Interviewer: The target is Squamosa promoter-binding protein 15 from Streptomyces adustus: MSWVANVMISVDMADNASVKTLSEWLRTEAPRRTQPEARGVGFLNLLTSTETNQWGGWKNPECAVWAGVLNHADLDALKQRVFETPWREPNMVQLLVMDQEESFFRIWMIRGNELRQFAPLQPNEEDEGFFEDAGFYLNG

The starting design, our initial reference, is an 80-residue minibinder: HDDEYYFVFEVLVKVTDDDGDYEYVDYLVKIRQRGRRATLSFKNLDTGEKFTDTVEFDTDDRQEQFFDIFLHMFSVLQNR

A model of the two together, with the target as the first chain:
Amino acid sequence: MSWVANVMISVDMADNASVKTLSEWLRTEAPRRTQPEARGVGFLNLLTSTETNQWGGWKNPECAVWAGVLNHADLDALKQRVFETPWREPNMVQLLVMDQEESFFRIWMIRGNELRQFAPLQPNEEDEGFFEDAGFYLNG
Amino acid sequence: HDDEYYFVFEVLVKVTDDDGDYEYVDYLVKIRQRGRRATLSFKNLDTGEKFTDTVEFDTDDRQEQFFDIFLHMFSVLQNR
């Protein structure tokens, strides 16, 4: 049985070493969803260059993006591990997850002393106004 | 009805100039994905400036689309 989660994490570039540590934890220590005695669910790769100005433009962006496809990941454990990481710039941490059982993705960010979910609202047949509130999407 | 994905969130982008001084820029990002097309809307919350961008995919693979959308979003925001 396979449970795939597609994960991206965006961080300040000063935090690349912390993501590397998180990636090693995912590879060797992270608990599996259904077999908590088993360890390891995947790893993250850096998708962005380590060179300054890799994105182009007149400013030097300070963001790095890592991504991976995790298998059997306990997502609560992942979120807790991200929250407990001593980030240099916690306000810049953005964890994006698309669980294979869902038709949309979720985002978590660190704000104050908590990890908050900023995922889009799941469509709700009882909420007739949801798509009207998303009206700017239709102008795109 | 095609399957659609909606996402609304704020992104704080840290931008450092050549002198090492930096600023934070807040963007409101809205994403609509339908089929092989995603439209992204960005609003600079400090200035009110808005712009949009579109991503078209060669595939229906949701995993590839997920990674492509967000990598594209960060690229657009960093080129402001």

Where do they meet?

Designer: The binder's first strand runs past target F104, F105, I107 and M92 to the acidic D12 and E62. Its helix lies across target strands bearing M8, S10, V65 and L96, ending beside W55. Every structure and outcome here is computed, with nothing measured at the bench.

Interviewer: Rank the binder mutation Y5L against the reference. Which is predicted to bind more strongly?

Designer: Neither; they look equivalent, so the reference stays. On the first strand, leucine still rests against target S103 and F104 but cannot make tyrosine's hydrogen bond to the S103 backbone. That bond seems dispensable.

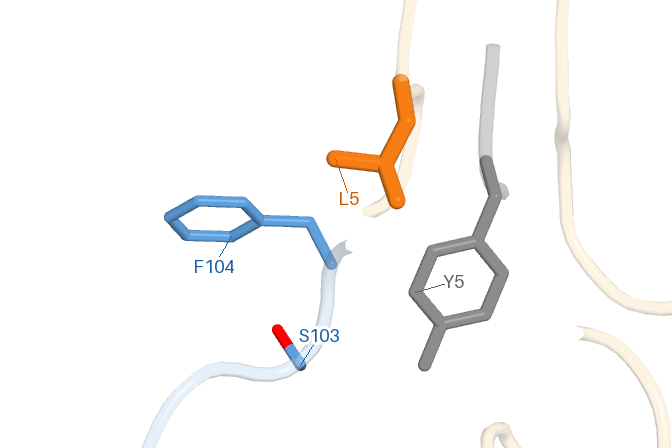
Y5L beside target S103 and F104, with the old side chain gray, the new one orange and target residues blue. Each close-up shows one of several predicted models, with close polar atoms joined by dashes; the description keeps to bonds found in a majority of the models.

Interviewer: With D17A, is predicted binding tightened or loosened?

Designer: Seemingly neither. This first-strand position has no lasting target contact as aspartate or alanine, which may explain why removing the charge matters little.

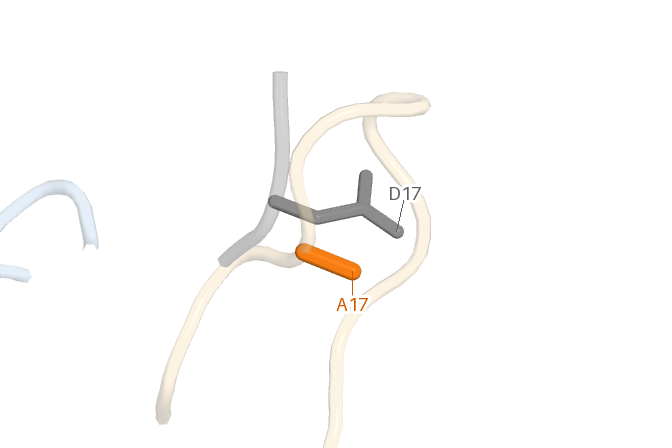
D17A, with no target residue near enough to draw.

Interviewer: Tell me plainly whether Y6S/K30M/F66E helps or harms modelled binding.

Designer: Neither, really. Serine gives up the first strand's tyrosine contacts with target F130, F131 and A134, while second-strand position 30 trades target F136 for F131 and L138. In the helix, glutamate keeps only target M98 and F105 from phenylalanine's broad footprint. The binder shifts, and its L12 backbone gains a hydrogen bond to target Q94, possibly compensating.

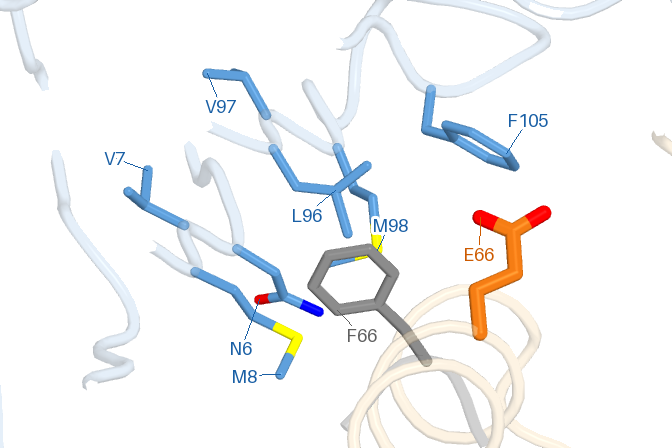
F66E with target N6, M8, L96, M98 and F105.

Interviewer: Does D17H/F70L/F74L sacrifice predicted binding strength?

Designer: Yes, a great deal. In the reference helix, F70 covers target M8, L96 and F105, and F74 meets target S10, W55, C63 and V65. Leucines may fill this surface poorly, but the mutant cannot be placed reliably, and no single mutation can be blamed.

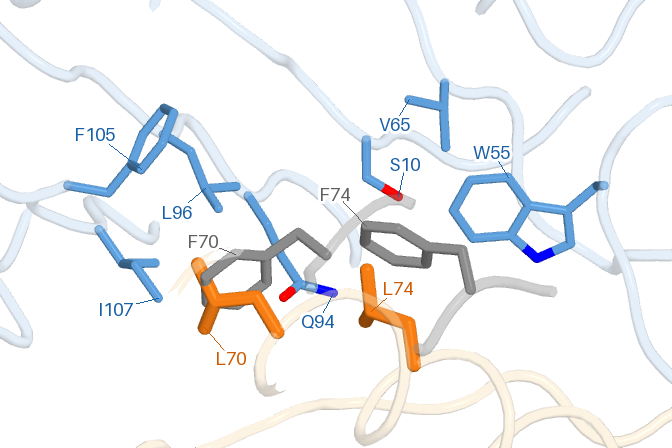
F70L and F74L with target S10, W55, V65, L96 and F105.

Interviewer: Which is expected to bind more strongly, D18N/F67L/F74L or the reference?

Designer: The reference. Binder D18 is in a loop without stable target contact, whereas helix residue F67 lies against target N6, M8, A67 and V69. The mutant's placement is uncertain. Sharing F74L with the previous mutant casts suspicion on losing that ring, without isolating it.

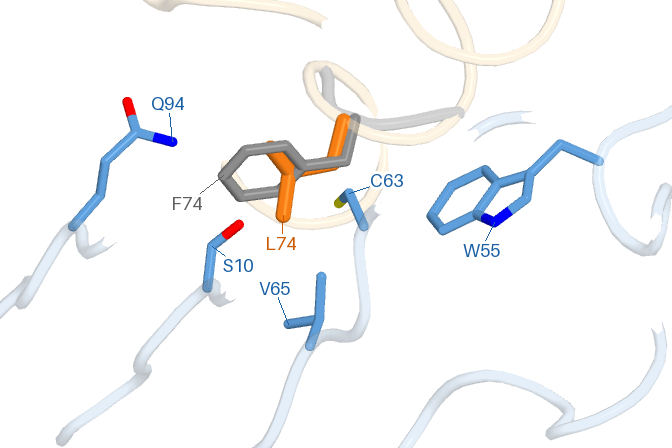
F74L overlaid on the reference pose, near target S10, W55, C63 and V65.

Interviewer: Does F7H/F66Q tighten or loosen modelled binding?

Designer: Neither, apparently. Histidine on the first strand meets target F104 instead of F105, I107 and P120, and glutamine retains only target M98 and F105. Again the binder shifts and its L12 backbone bonds to target Q94. Despite its extensive contacts, binder F66 looks replaceable.

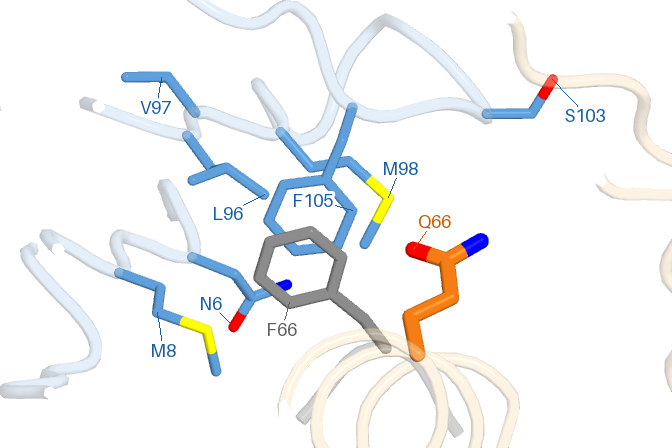
F66Q with target N6, M8, L96, M98 and F105.

Interviewer: Is K14Y/S41M/Q63V predicted to help or harm?

Designer: Harm. It removes first-strand K14's salt bridge to target D12 and helix Q63's hydrogen bond to target N6, and enlarges a third-strand serine beside target F136. Either polar loss could matter, but there is no dependable model of the new contacts.

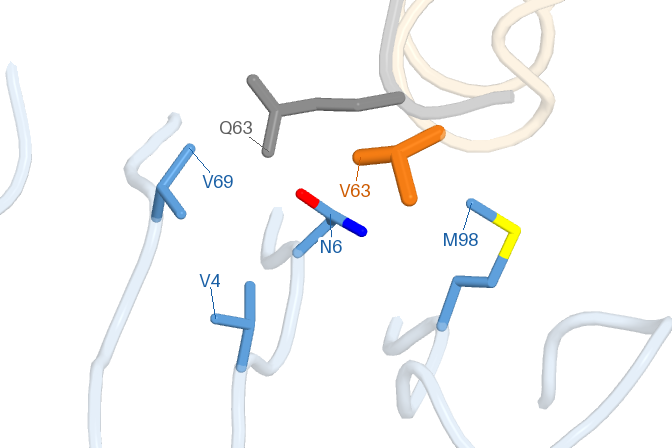
Q63V overlaid on the reference pose, near target V4, N6, V69 and M98.

Interviewer: Does E23D cost any computed strength?

Designer: No, predicted strength is preserved. This second-strand residue shortens but keeps its charge, and neither version holds a target contact. The starting design remains the reference.

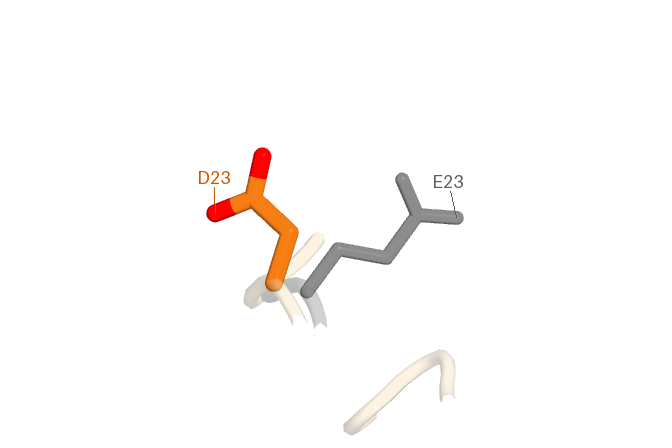
E23D with the old binder overlaid on the new pose and no target residue close enough to draw.

Interviewer: How does K14A rank against the reference?

Designer: The reference is predicted to bind far more strongly. Its lysine pairs with target D12 and lies along E62 and M92. Alanine has neither the charge nor the reach, and the mutant finds no convincing placement. As a lone mutation, this shows the lysine matters, probably by complementing that acidic patch.

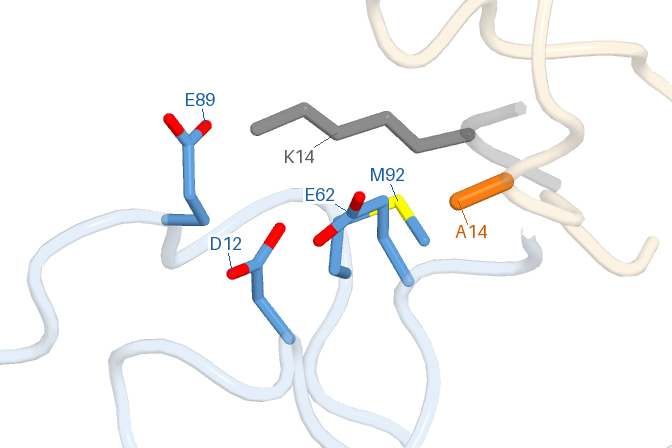
K14A overlaid on the reference pose, near target D12, E62, E89 and M92.

Interviewer: With F7Y/E10N, is predicted binding tightened or loosened?

Designer: Tightened, by the look of it, and this becomes the reference. Tyrosine keeps target F105 and P120, loses I107, and adds a hydrogen bond to the F105 backbone. Position 10, on the same strand, only grazes the target before and after. The new bond may help, but so might removing glutamate's charge.

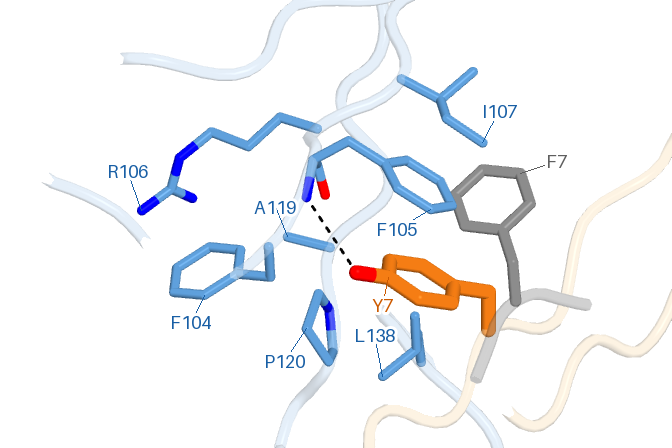
F7Y with target F104, F105, I107 and P120.

Interviewer: Plainly, does V8L/K14D/Q78F help or harm?

Designer: It harms predicted binding badly, leaving no trustworthy pose. In the reference, binder V8 touches target F130 and Y137, while Q78, near the helix end, meets target W55 and hydrogen-bonds to the E62 and C63 backbone. Phenylalanine cannot make those bonds, and aspartate at 14 would probably repel target D12 and E62, though the effects are inseparable here.

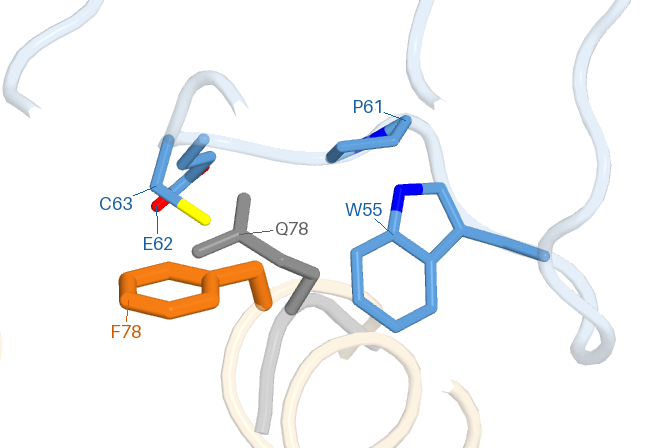
Q78F with target W55, P61, E62 and C63.

Interviewer: Does F67I/F70Y/S75Q sacrifice modelled strength?

Designer: No, predicted strength improves, and all three helix mutations join the reference. Tyrosine 70 keeps target M8 and L96, exchanges F105 and I107 for S10 and V65, and hydrogen-bonds to S10 and Q94. Isoleucine 67 retains only target M8, while glutamine 75 stays against target W55 and bonds to its backbone. A hydroxyl-bearing ring plausibly suits this partly greasy, partly polar surface, but the credit belongs to the set.

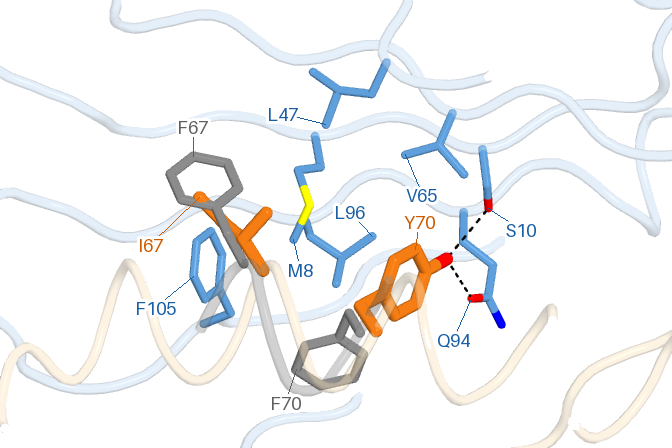
F67I and F70Y with target M8, S10, V65, Q94 and L96.

Interviewer: Rank V8S against that reference.

Designer: The mutant appears stronger in the prediction and becomes the reference. Valine touches target L121 and F130; serine keeps only F130. Elsewhere, binder V15 meets target K59 and binder R62 meets target S103, while binder Q75 loses its hydrogen bond. These contacts do not clearly explain the gain.

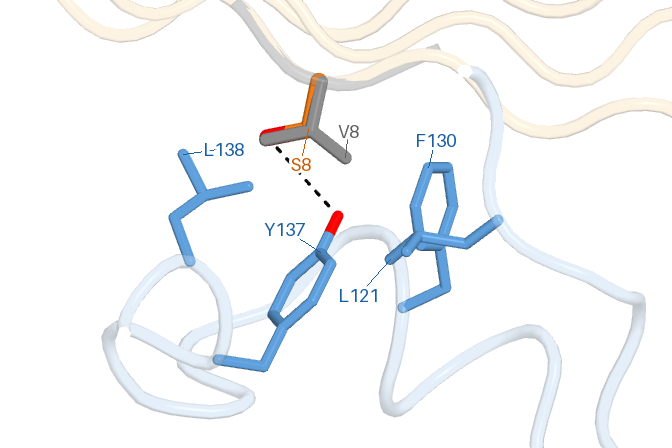
V8S with target L121, F130, Y137 and L138.

Interviewer: Is modelled binding tighter or looser with L40I/Y70Q?

Designer: Much looser, it seems, with no reliable placement. Binder L40, on the third strand, has no persistent target contact, so suspicion falls on Y70Q. Glutamine can form hydrogen bonds but lacks the ring that covers target M8, V65 and L96. An effect of L40I on the binder's fold remains possible.

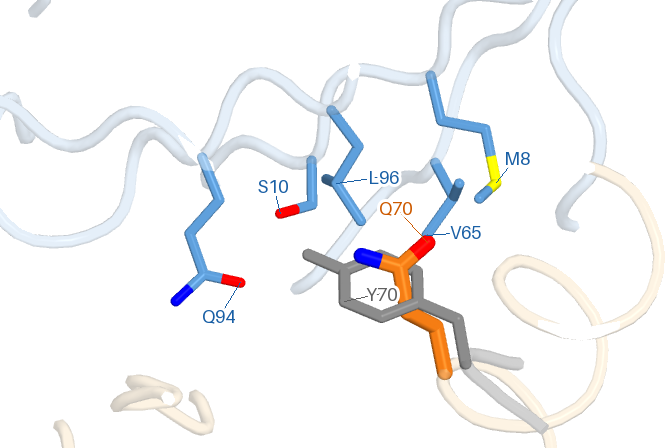
Y70Q overlaid on the reference pose, near target M8, S10, V65, Q94 and L96.

Interviewer: Tell me whether L71Y helps or harms.

Designer: It harms predicted binding severely. This helix leucine sits against target V65, and the tyrosine mutant has no well-defined pose. A larger, stiffer side chain may not fit here, even though the neighbouring position accommodates one.

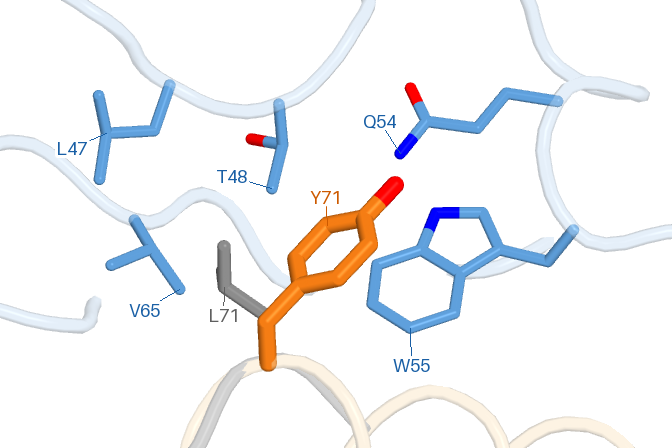
L71Y overlaid on the reference pose, near target L47, T48, W55 and V65.

Interviewer: Does L12F/Q75E give up predicted strength?

Designer: Yes, a lot. First-strand L12 touches target N91 and M92, whereas phenylalanine keeps only N91. At helix position 75, glutamate scarcely reaches target W55, where glutamine rested. Poorer packing or the added charge could be responsible; neither mutation is tested alone.

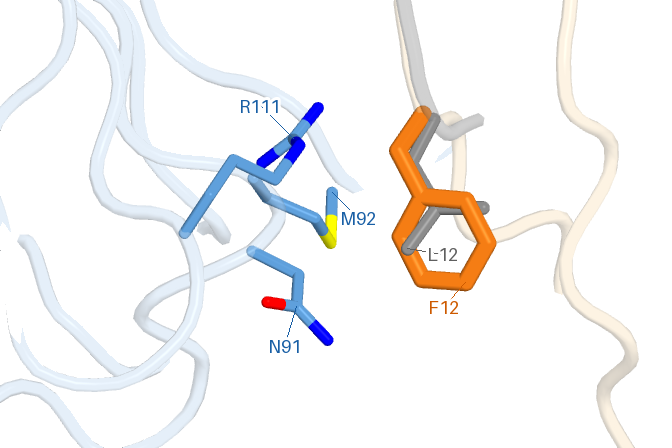
L12F with target N91, M92 and R111.

Interviewer: Which is expected to bind more strongly, K14L/I31Y or the reference?

Designer: The reference, by a wide margin. Leucine cannot replace the salt bridge to target D12, and second-strand I31 only brushes target F130 and F131. The mutant's pose is unresolved and I31Y may contribute, but the result fits the losses with tyrosine, alanine and aspartate at 14.

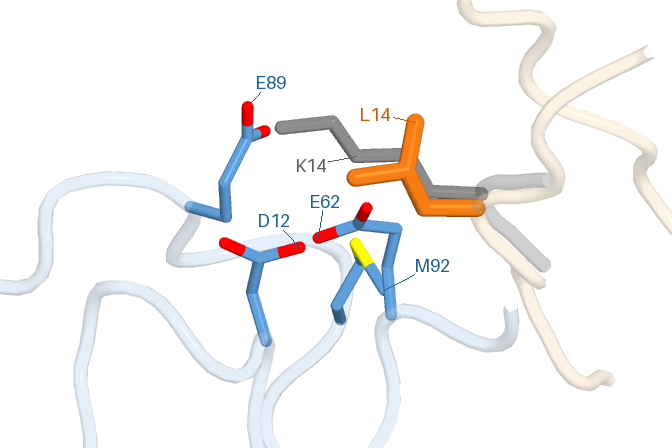
K14L overlaid on the reference pose, near target D12, E62, E89 and M92.

Interviewer: Which design comes out best overall?

Designer: The one carrying F7Y/V8S/E10N/F67I/F70Y/S75Q, which is predicted to bind far better than the start, with a confidently modelled interface: HDDEYYYSFNVLVKVTDDDGDYEYVDYLVKIRQRGRRATLSFKNLDTGEKFTDTVEFDTDDRQEQFIDIYLHMFQVLQNR

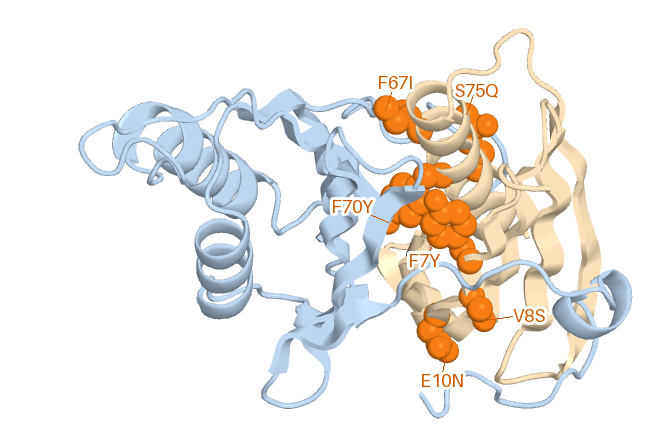
The final complex, with the target pale blue, the binder pale orange and side chains that differ from the start as orange spheres.

Interviewer: What does this target want from a binder?

Designer: On the binder's first strand, the predictions favor lysine at 14, facing target D12 and E62, and serine over valine at 8. Tyrosine at 7, bonding to the target F105 backbone, is favored together with asparagine at 10.

On the helix, they favor leucine at 71 against target V65, tyrosine at 70 reaching target S10 and Q94, and phenylalanine at 74 beside target W55, accompanied by isoleucine at 67 and glutamine at 75. Apart from 71, those helix preferences are inferred from combined mutations.

Binder positions 5, 17, 23 and 66 look more forgiving. The predictions argue against replacing K14 or putting tyrosine at 71 and, less certainly, against removing the rings at 70 and 74 or pairing a bulkier residue at 12 with an acid at 75.